Nanobody substitutions against a winged helix-turn-helix protein

The nanobody covers a mostly helical surface on a winged helix-turn-helix domain-containing protein from Desulfobulbaceae. This surface combines a cluster of aromatic rings and several aliphatic side chains with glutamates, glutamines and an arginine. Every structure and outcome here is a computational prediction, and none is confirmed by experiment.

Target sequence: MKKLRSSCMVPPECCVVIEMEKGARLGFRKAVLLQEIEALGSVKQAARVSKIEHSHAQELIREMNRCFTKPLVSYPQVAAPDDHASLTPYGAQMVSTYWKQFEPIWLSILEERARHY

Starting nanobody: QVQLQESGGGLVQPGGSLRLSCAASGSILRIYLMGWYRQAPGKQRELVAAINIFGLTDYADSVKGRFTISRDNAKNTVYLQMNSLKPEDTAVYYCTAYSRDERRNYWGQGTQVTVSS

Predicted complex (target, then binder):
Amino acid sequence: MKKLRSSCMVPPECCVVIEMEKGARLGFRKAVLLQEIEALGSVKQAARVSKIEHSHAQELIREMNRCFTKPLVSYPQVAAPDDHASLTPYGAQMVSTYWKQFEPIWLSILEERARHY
Amino acid sequence: QVQLQESGGGLVQPGGSLRLSCAASGSILRIYLMGWYRQAPGKQRELVAAINIFGLTDYADSVKGRFTISRDNAKNTVYLQMNSLKPEDTAVYYCTAYSRDERRNYWGQGTQVTVSS
Repeated sequence: MKKLRSSCMVPPECCVVIEMEKGARLGFRKAVLLQEIEALGSVKQAARVSKIEHSHAQELIREMNRCFTKPLVSYPQVAAPDDHASLTPYGAQMVSTYWKQFEPIWLSILEERARHY
Repeated sequence: QVQLQESGGGLVQPGGSLRLSCAASGSILRIYLMGWYRQAPGKQRELVAAINIFGLTDYADSVKGRFTISRDNAKNTVYLQMNSLKPEDTAVYYCTAYSRDERRNYWGQGTQVTVSS
């Protein structure tokens, strides 16, 4: 896992990106989508919370499953993939790693904002 | 373990308003997603509204424009403001919370909302 970059001075979308050895990247939007899939068990519902089109969410998942060392999202074989989904153990590890790097930085930003308003 | 306490349900006339509250307590470790599901007699449980820790929300189509979800991260409390209530909104409303660290959803016991003349 490559060194994290923390250059965000504005919205959380820019605060943290995890870059893997082969150039695979996990940023805020992908991390949110993955977390919503785990929480809701559905790509369709996760896409709605993430404010993206269902087809775009499927494209992002295909990209992540192809570009990372192991797949991040799995589907049950007996049901339509977009209706039921979960994170693989590797996907859960990647999302957990992302939040561990993101949270201290974002909390610091929120504390600074609270002091000025 | 997380415990969820719902309040605010009751009987209201059509067109009226109610505000549901749900506080999470216990092992409060990074509650990522909070929300409300509802289930009417003889019907399947459906997602009404969800809000993640960043303030991103989703609503069932049937409640958009009438219901507003919000959360207070400092109190680990989620609120559902229900306006312009219809008889079709009559259901038991269940609070949910997803704990990222446990990778587990918790459910409240439910609160009855009845919209009737």

Numbering runs sequentially along each chain and follows no antibody scheme. In the starting model, CDR1 lies over target Gln35, Glu36 and Leu40 and reaches Glu103. CDR2 spans the target's aromatic cluster (Phe28, Trp99, Phe102) and its stretch from Arg48 to Lys51, while CDR3 meets the region around target Glu38 and Ala39. Each mutant is built on and compared with the baseline, meaning the best design so far.

1. Tyrosine 98 to histidine, in CDR3, is predicted to be advantageous. Both rings rest against target Glu38 and Ala39, and the histidine adds a hydrogen bond to target Gln35, while binder Arg103 gains packing against Glu38. A compact polar ring plausibly suits this partly polar site, though no single contact is established as the cause. The mutant becomes the baseline.

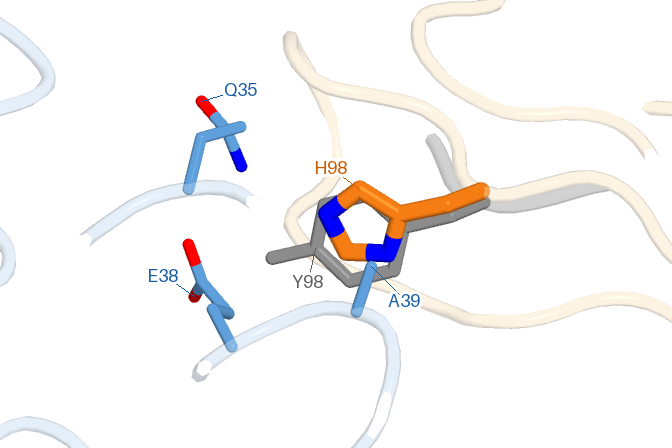
Tyrosine 98 to histidine, with the old side chain in gray, the new one in orange and target Gln35, Glu38 and Ala39 in blue. Dashes in these pictures mark polar contacts in a single prediction; the discussion ignores those that don't recur across predictions.

2. With asparagine 105 to methionine, in CDR3, predicted affinity is much lower. Asn105 hydrogen-bonds to the backbone of target Ala39, whereas the mutant cannot be placed reliably on the target. Methionine has no side-chain hydrogen bond donor, which may account for the loss.

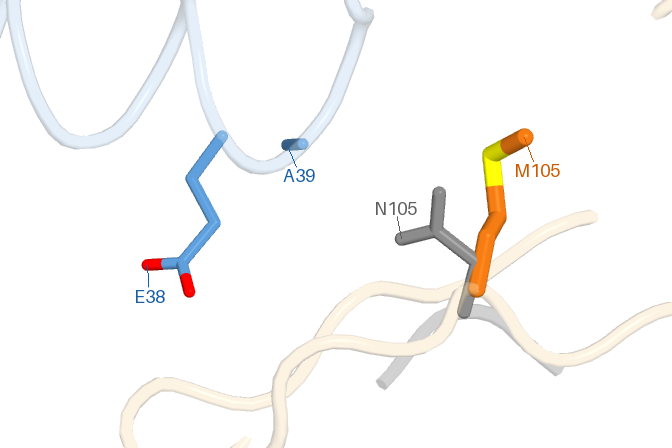
Asparagine 105 to methionine, overlaid on the baseline pose beside target Glu38 and Ala39.

3. Histidine 98 to isoleucine is predicted to be severely damaging. The baseline ring engages target Gln35, Glu38 and Ala39, but no dependable complex emerges with isoleucine. A branched aliphatic group probably cannot stand in for a flat ring with a polar edge. His98 stays.

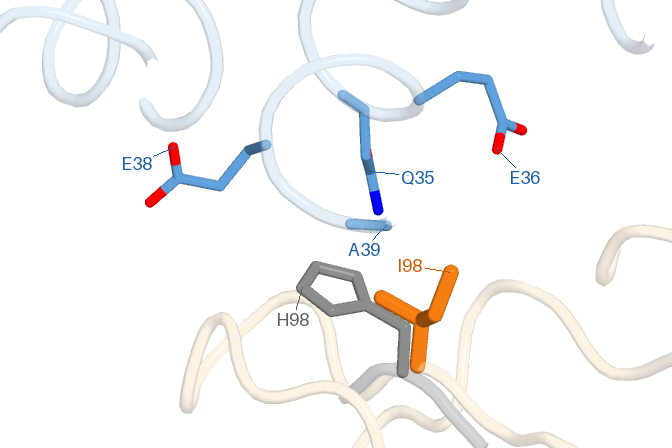
Histidine 98 to isoleucine, with target Gln35, Glu36, Glu38 and Ala39.

4. On changing leucine 33 to valine in CDR1, the modelled interaction gets much weaker. Leucine touches target Ala39 and Leu40, while the shorter valine reaches only Ala39. A new contact between binder Ile53 and target Trp106 does not compensate, suggesting that leucine's reach matters.

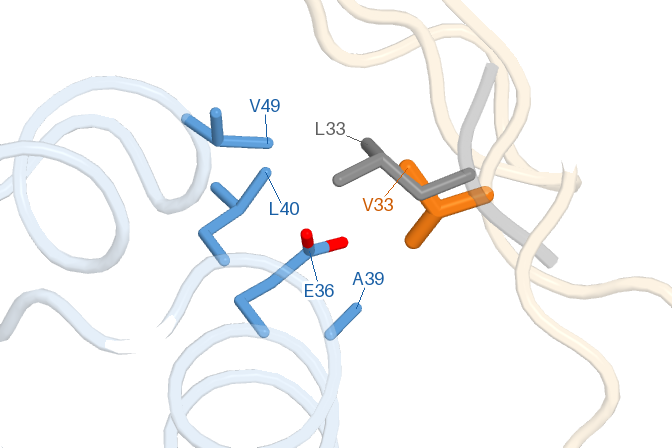
Leucine 33 to valine, near target Glu36, Ala39, Leu40 and Val49.

5. Together, tyrosine 59 to tryptophan in CDR2, and histidine 98 to methionine and arginine 100 to tyrosine in CDR3, are predicted to be very harmful. In the baseline, Tyr59 makes a backbone hydrogen bond to target Arg48, and His98 bonds to target Gln35. Arg100 lies along target Gln35 and Trp99 and pairs with Glu103. The mutant's placement is uncertain, and no one substitution can be blamed.

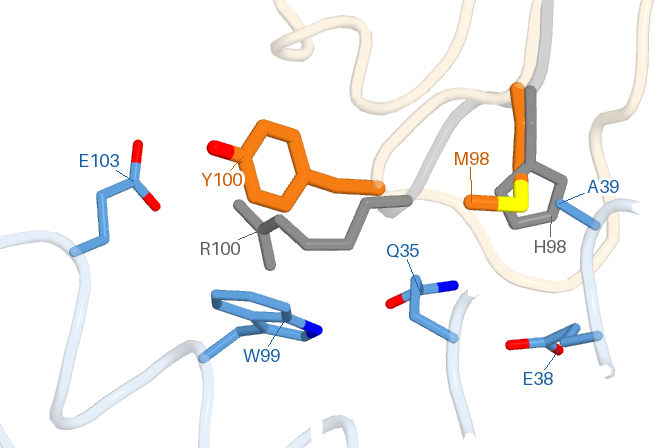
Arginine 100 to tyrosine and histidine 98 to methionine, superimposed on the baseline pose with target Gln35, Glu38, Trp99 and Glu103.

6. Arginine 103 to tyrosine, in CDR3, sharply lowers predicted affinity. The arginine forms a salt bridge with target Glu38 and also leans on Ala92; the tyrosine mutant yields no trustworthy arrangement. Removing a positive charge beside a carboxylate is a likely cause.

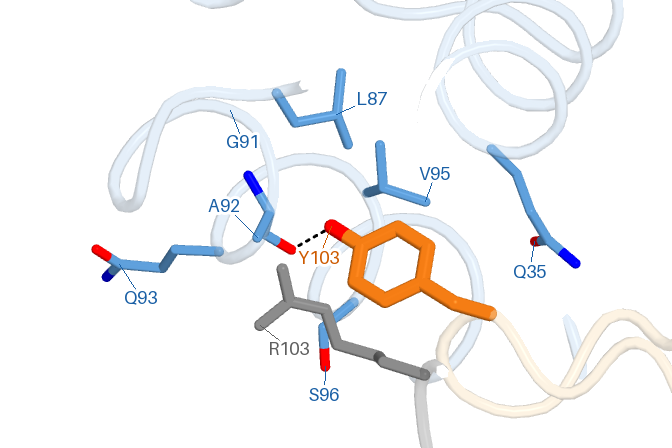
Arginine 103 to tyrosine, with target residues including Gln35, Leu87, Ala92 and Val95.

7. For asparagine 52 to serine, in CDR2, the modelled interaction gets far weaker. Asn52 hydrogen-bonds to target Glu36, and the mutant model is too uncertain to assign contacts. Serine can also donate a hydrogen bond, but it may be too short to reach this carboxylate.

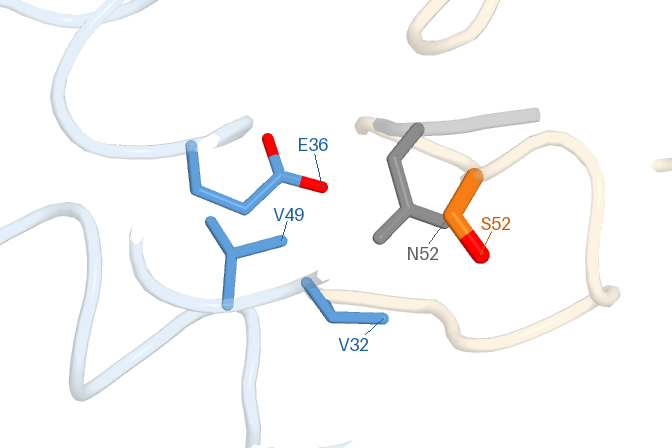
Asparagine 52 to serine, alongside target Val32, Glu36 and Val49.

8. Asparagine 105 to phenylalanine is predicted to be highly damaging. As with methionine, no reliable complex results. The bulky ring cannot reproduce the amide's bond to the backbone of target Ala39, which again points to a need for a polar side chain here.

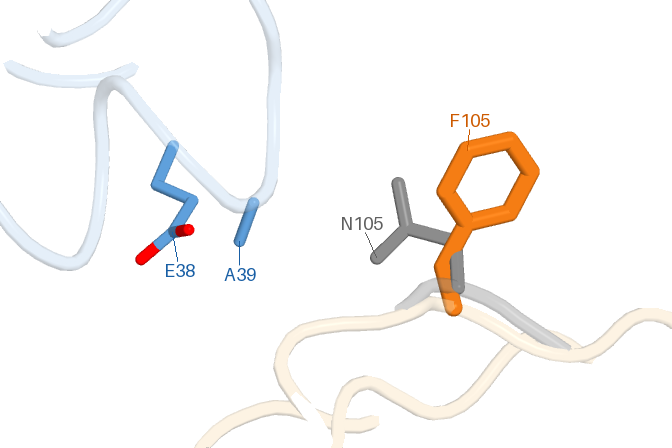
Asparagine 105 to phenylalanine, laid over the baseline pose near target Glu38 and Ala39.

9. Combining phenylalanine 54 to asparagine, aspartate 58 to proline and tyrosine 59 to lysine, all in CDR2, gives far lower predicted affinity. Baseline Phe54 sits among target Phe28, Trp99 and Phe102, while Asp58 and Tyr59 hold target Arg48 through a salt bridge and a backbone hydrogen bond, respectively. The mutant has no well-defined position. Lost aromatic packing, a constrained backbone and positive charge near Arg48 could each contribute.

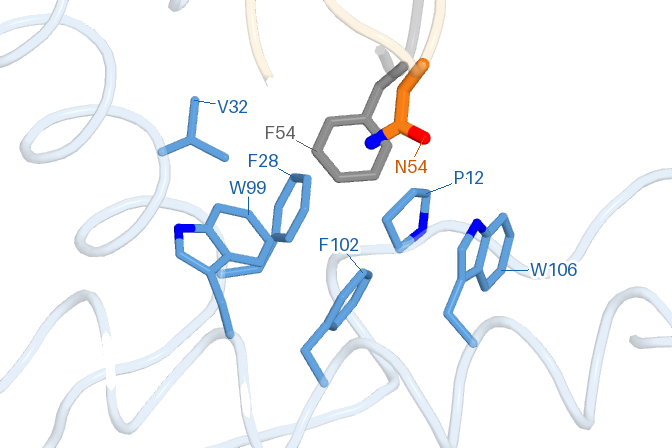
Phenylalanine 54 to asparagine, overlaid on the baseline pose among target Phe28, Val32, Trp99 and Phe102.

10. Leucine 56 to methionine, in CDR2, is predicted to be helpful. Leucine only grazes target Val49, whereas methionine settles against Val32, Val49 and Ser50. Its flexible, unbranched chain seems to follow this surface more closely. Met56 joins His98 in the baseline.

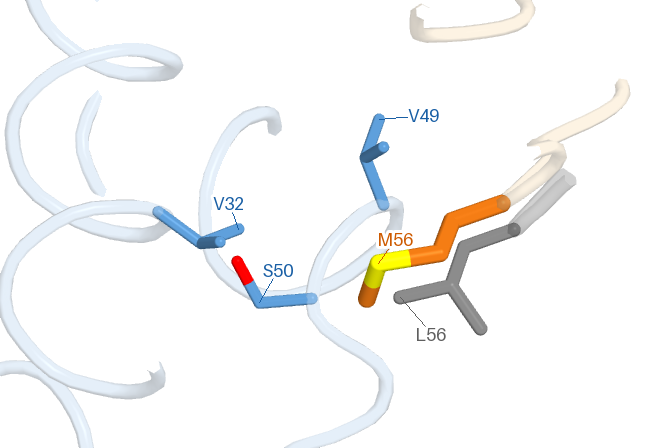
Leucine 56 to methionine, with target Val32, Val49 and Ser50.

11. With leucine 33 to arginine, predicted affinity is lower. Arginine keeps the contact with target Leu40 and gains a salt bridge to Glu36, but gives up Ala39. Binder Met56 also loses its packing on target Val49 and Ser50, and binder Thr57 its backbone bond to target Lys51. The new charge pair apparently costs more in surrounding fit than it returns, and Leu33 stays.

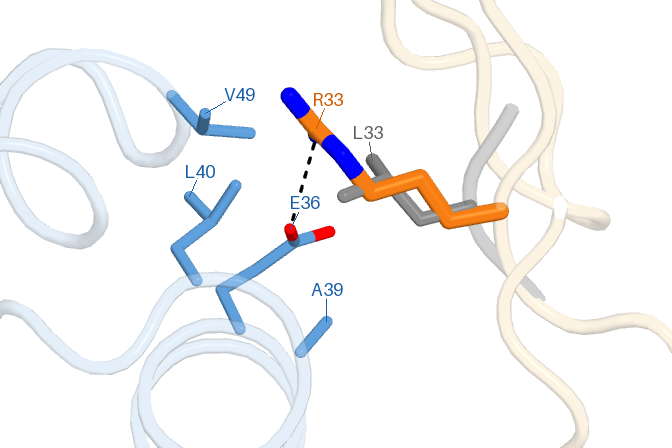
Leucine 33 to arginine, near target Glu36, Ala39, Leu40 and Val49.

12. Threonine 57 to serine in CDR2, with histidine 98 to tyrosine and serine 99 to threonine in CDR3, is predicted to be tolerated, with little net change. Ser57 keeps the backbone bond to target Lys51, and binder position 99 makes no consistent contact either way. Tyr98 now bonds to target Gln35 and rests on Glu38 and Ala39, so that pattern is not unique to histidine. Binder Leu47 gains contact with target Gln45, while binder Arg103 loses its packing against target Glu38. The baseline is unchanged.

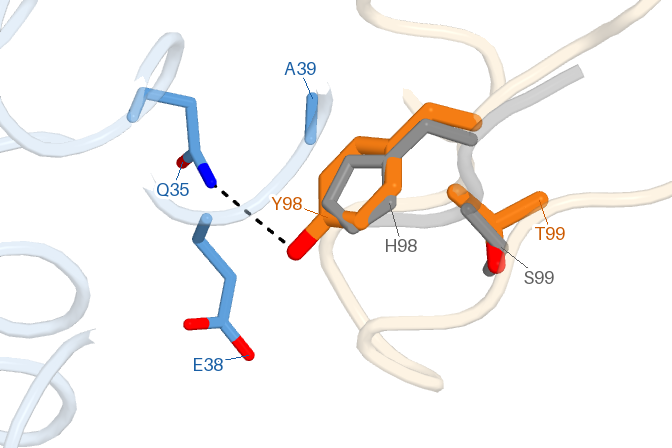
Histidine 98 to tyrosine and serine 99 to threonine, with target Gln35, Glu38 and Ala39.

13. When tyrosine 32 to histidine in CDR1 accompanies phenylalanine 54 to leucine and histidine 98 to arginine, the modelled interaction gets much weaker. Baseline Tyr32 hydrogen-bonds to target Glu36, Phe54 occupies the target's aromatic cluster, and His98 covers target Glu38 and Ala39. No credible binding geometry remains. Changing ring shape or removing rings across the three loops may spoil the fit, but the effects cannot be separated.

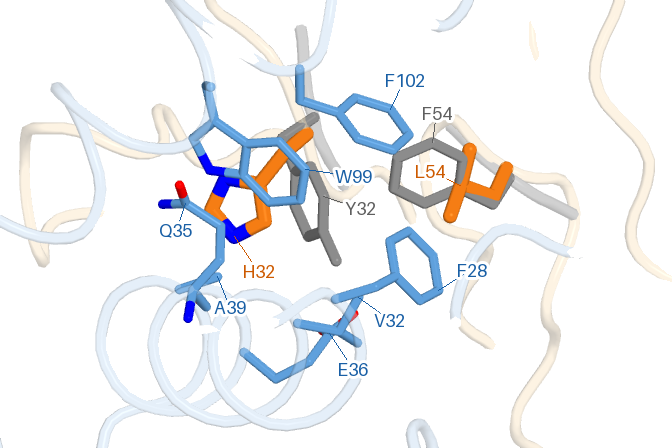
Phenylalanine 54 to leucine and tyrosine 32 to histidine, superimposed on the baseline pose with target Phe28, Val32, Glu36, Trp99 and Phe102.

14. Asparagine 105 to valine is predicted to be strongly harmful. Valine's side chain cannot bond to the backbone of target Ala39, and the complex is again unresolved. Because a small nonpolar residue fares poorly just as larger ones do, loss of the amide is a better explanation than crowding alone.

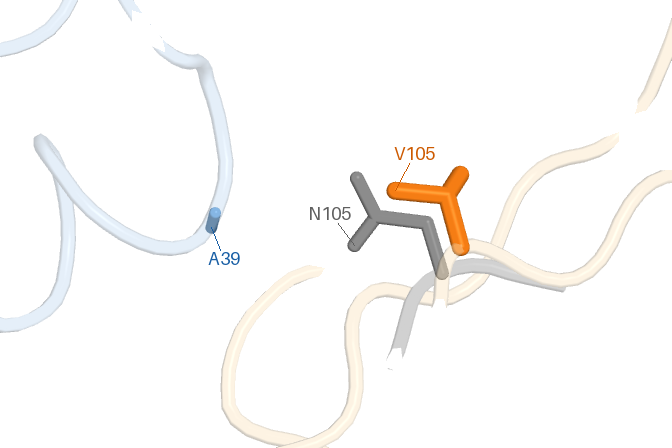
Asparagine 105 to valine, placed on the baseline pose beside target Ala39.

15. Arginine 30 to tyrosine, in CDR1, is predicted to be harmless but brings no gain. Arginine lies against target Glu103 and forms a salt bridge with it, whereas tyrosine only brushes it. This charge pair appears dispensable, perhaps because binder Arg100 also pairs with Glu103. The baseline keeps Arg30.

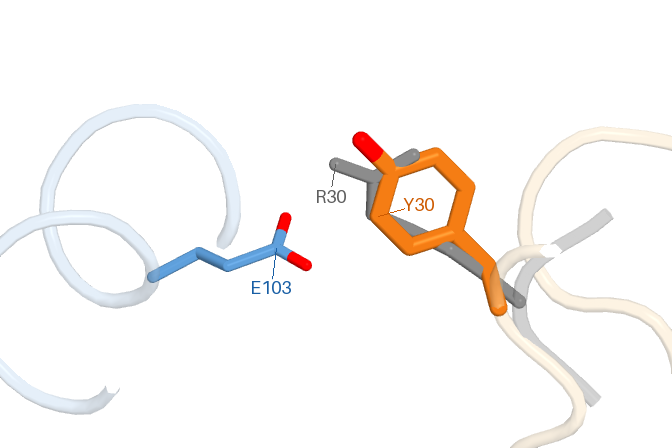
Arginine 30 to tyrosine, next to target Glu103.

16. With arginine 30 to lysine, tyrosine 32 to phenylalanine and threonine 57 to serine, predicted affinity is higher. Lys30 preserves the salt bridge to target Glu103, and Ser57 the backbone bond to target Lys51. Phe32 gives up the hydrogen bond to target Glu36, still touches Gln35 and Glu36, and adds packing against target Val32 and Trp99. Binder Leu47 gains contact with target Gln45, while binder Met56 loses target Val32 and Val49. The broader nonpolar contact of Phe32 may help, but the gain belongs to the three substitutions together, and all are carried forward.

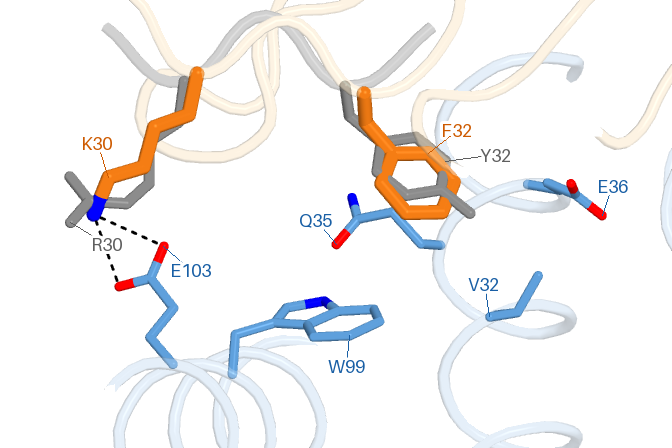
Tyrosine 32 to phenylalanine and arginine 30 to lysine, with target Val32, Gln35, Glu36, Trp99 and Glu103.

Mutant 16 is the best design overall, differing from the start at Lys30, Phe32, Met56, Ser57 and His98. Its interface is modelled with confidence, and its predicted affinity is far higher than that of the starting nanobody.

Final nanobody: QVQLQESGGGLVQPGGSLRLSCAASGSILKIFLMGWYRQAPGKQRELVAAINIFGMSDYADSVKGRFTISRDNAKNTVYLQMNSLKPEDTAVYYCTAHSRDERRNYWGQGTQVTVSS

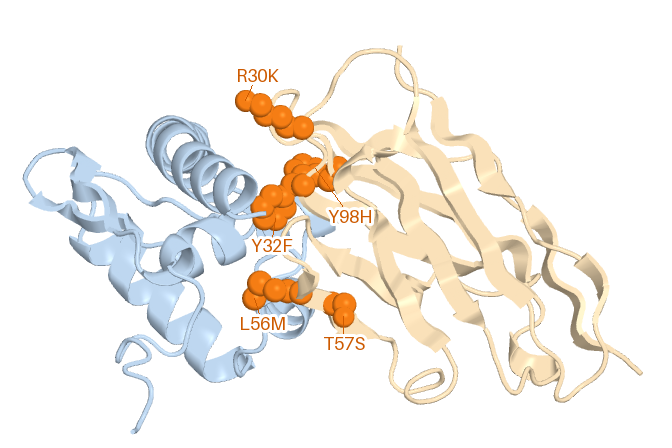
The whole final complex, with the target in pale blue, the binder in pale orange and side chains that differ from the start as orange spheres.

The predictions favor a binder that closely matches the target helix from Gln35 to Leu40. Single substitutions give the clearest support to binder Asn52 at target Glu36, Asn105 at the backbone of target Ala39, Arg103 at target Glu38, and Leu33 across target Ala39 and Leu40. Binder position 98 suits a flat ring capable of hydrogen bonding, with histidine ahead of tyrosine in the direct comparison.

Around this core, the favored design sets Phe32 and Phe54 against the target's nonpolar patch around Val32 and Trp99, and a flexible Met56 beside target Ser50. It also pairs Arg100 with target Glu103, and Asp58 and Asp61 with target Arg48. Of these binder residues, only Met56 is tested alone. Position 30 is comparatively permissive, and position 57, which bonds through the backbone, accepts serine or threonine. The predictions argue against nonpolar side chains at binder position 105, shortening 33 or 52, isoleucine at 98, tyrosine in place of the charge at 103, and adding a salt bridge at the expense of neighboring contacts.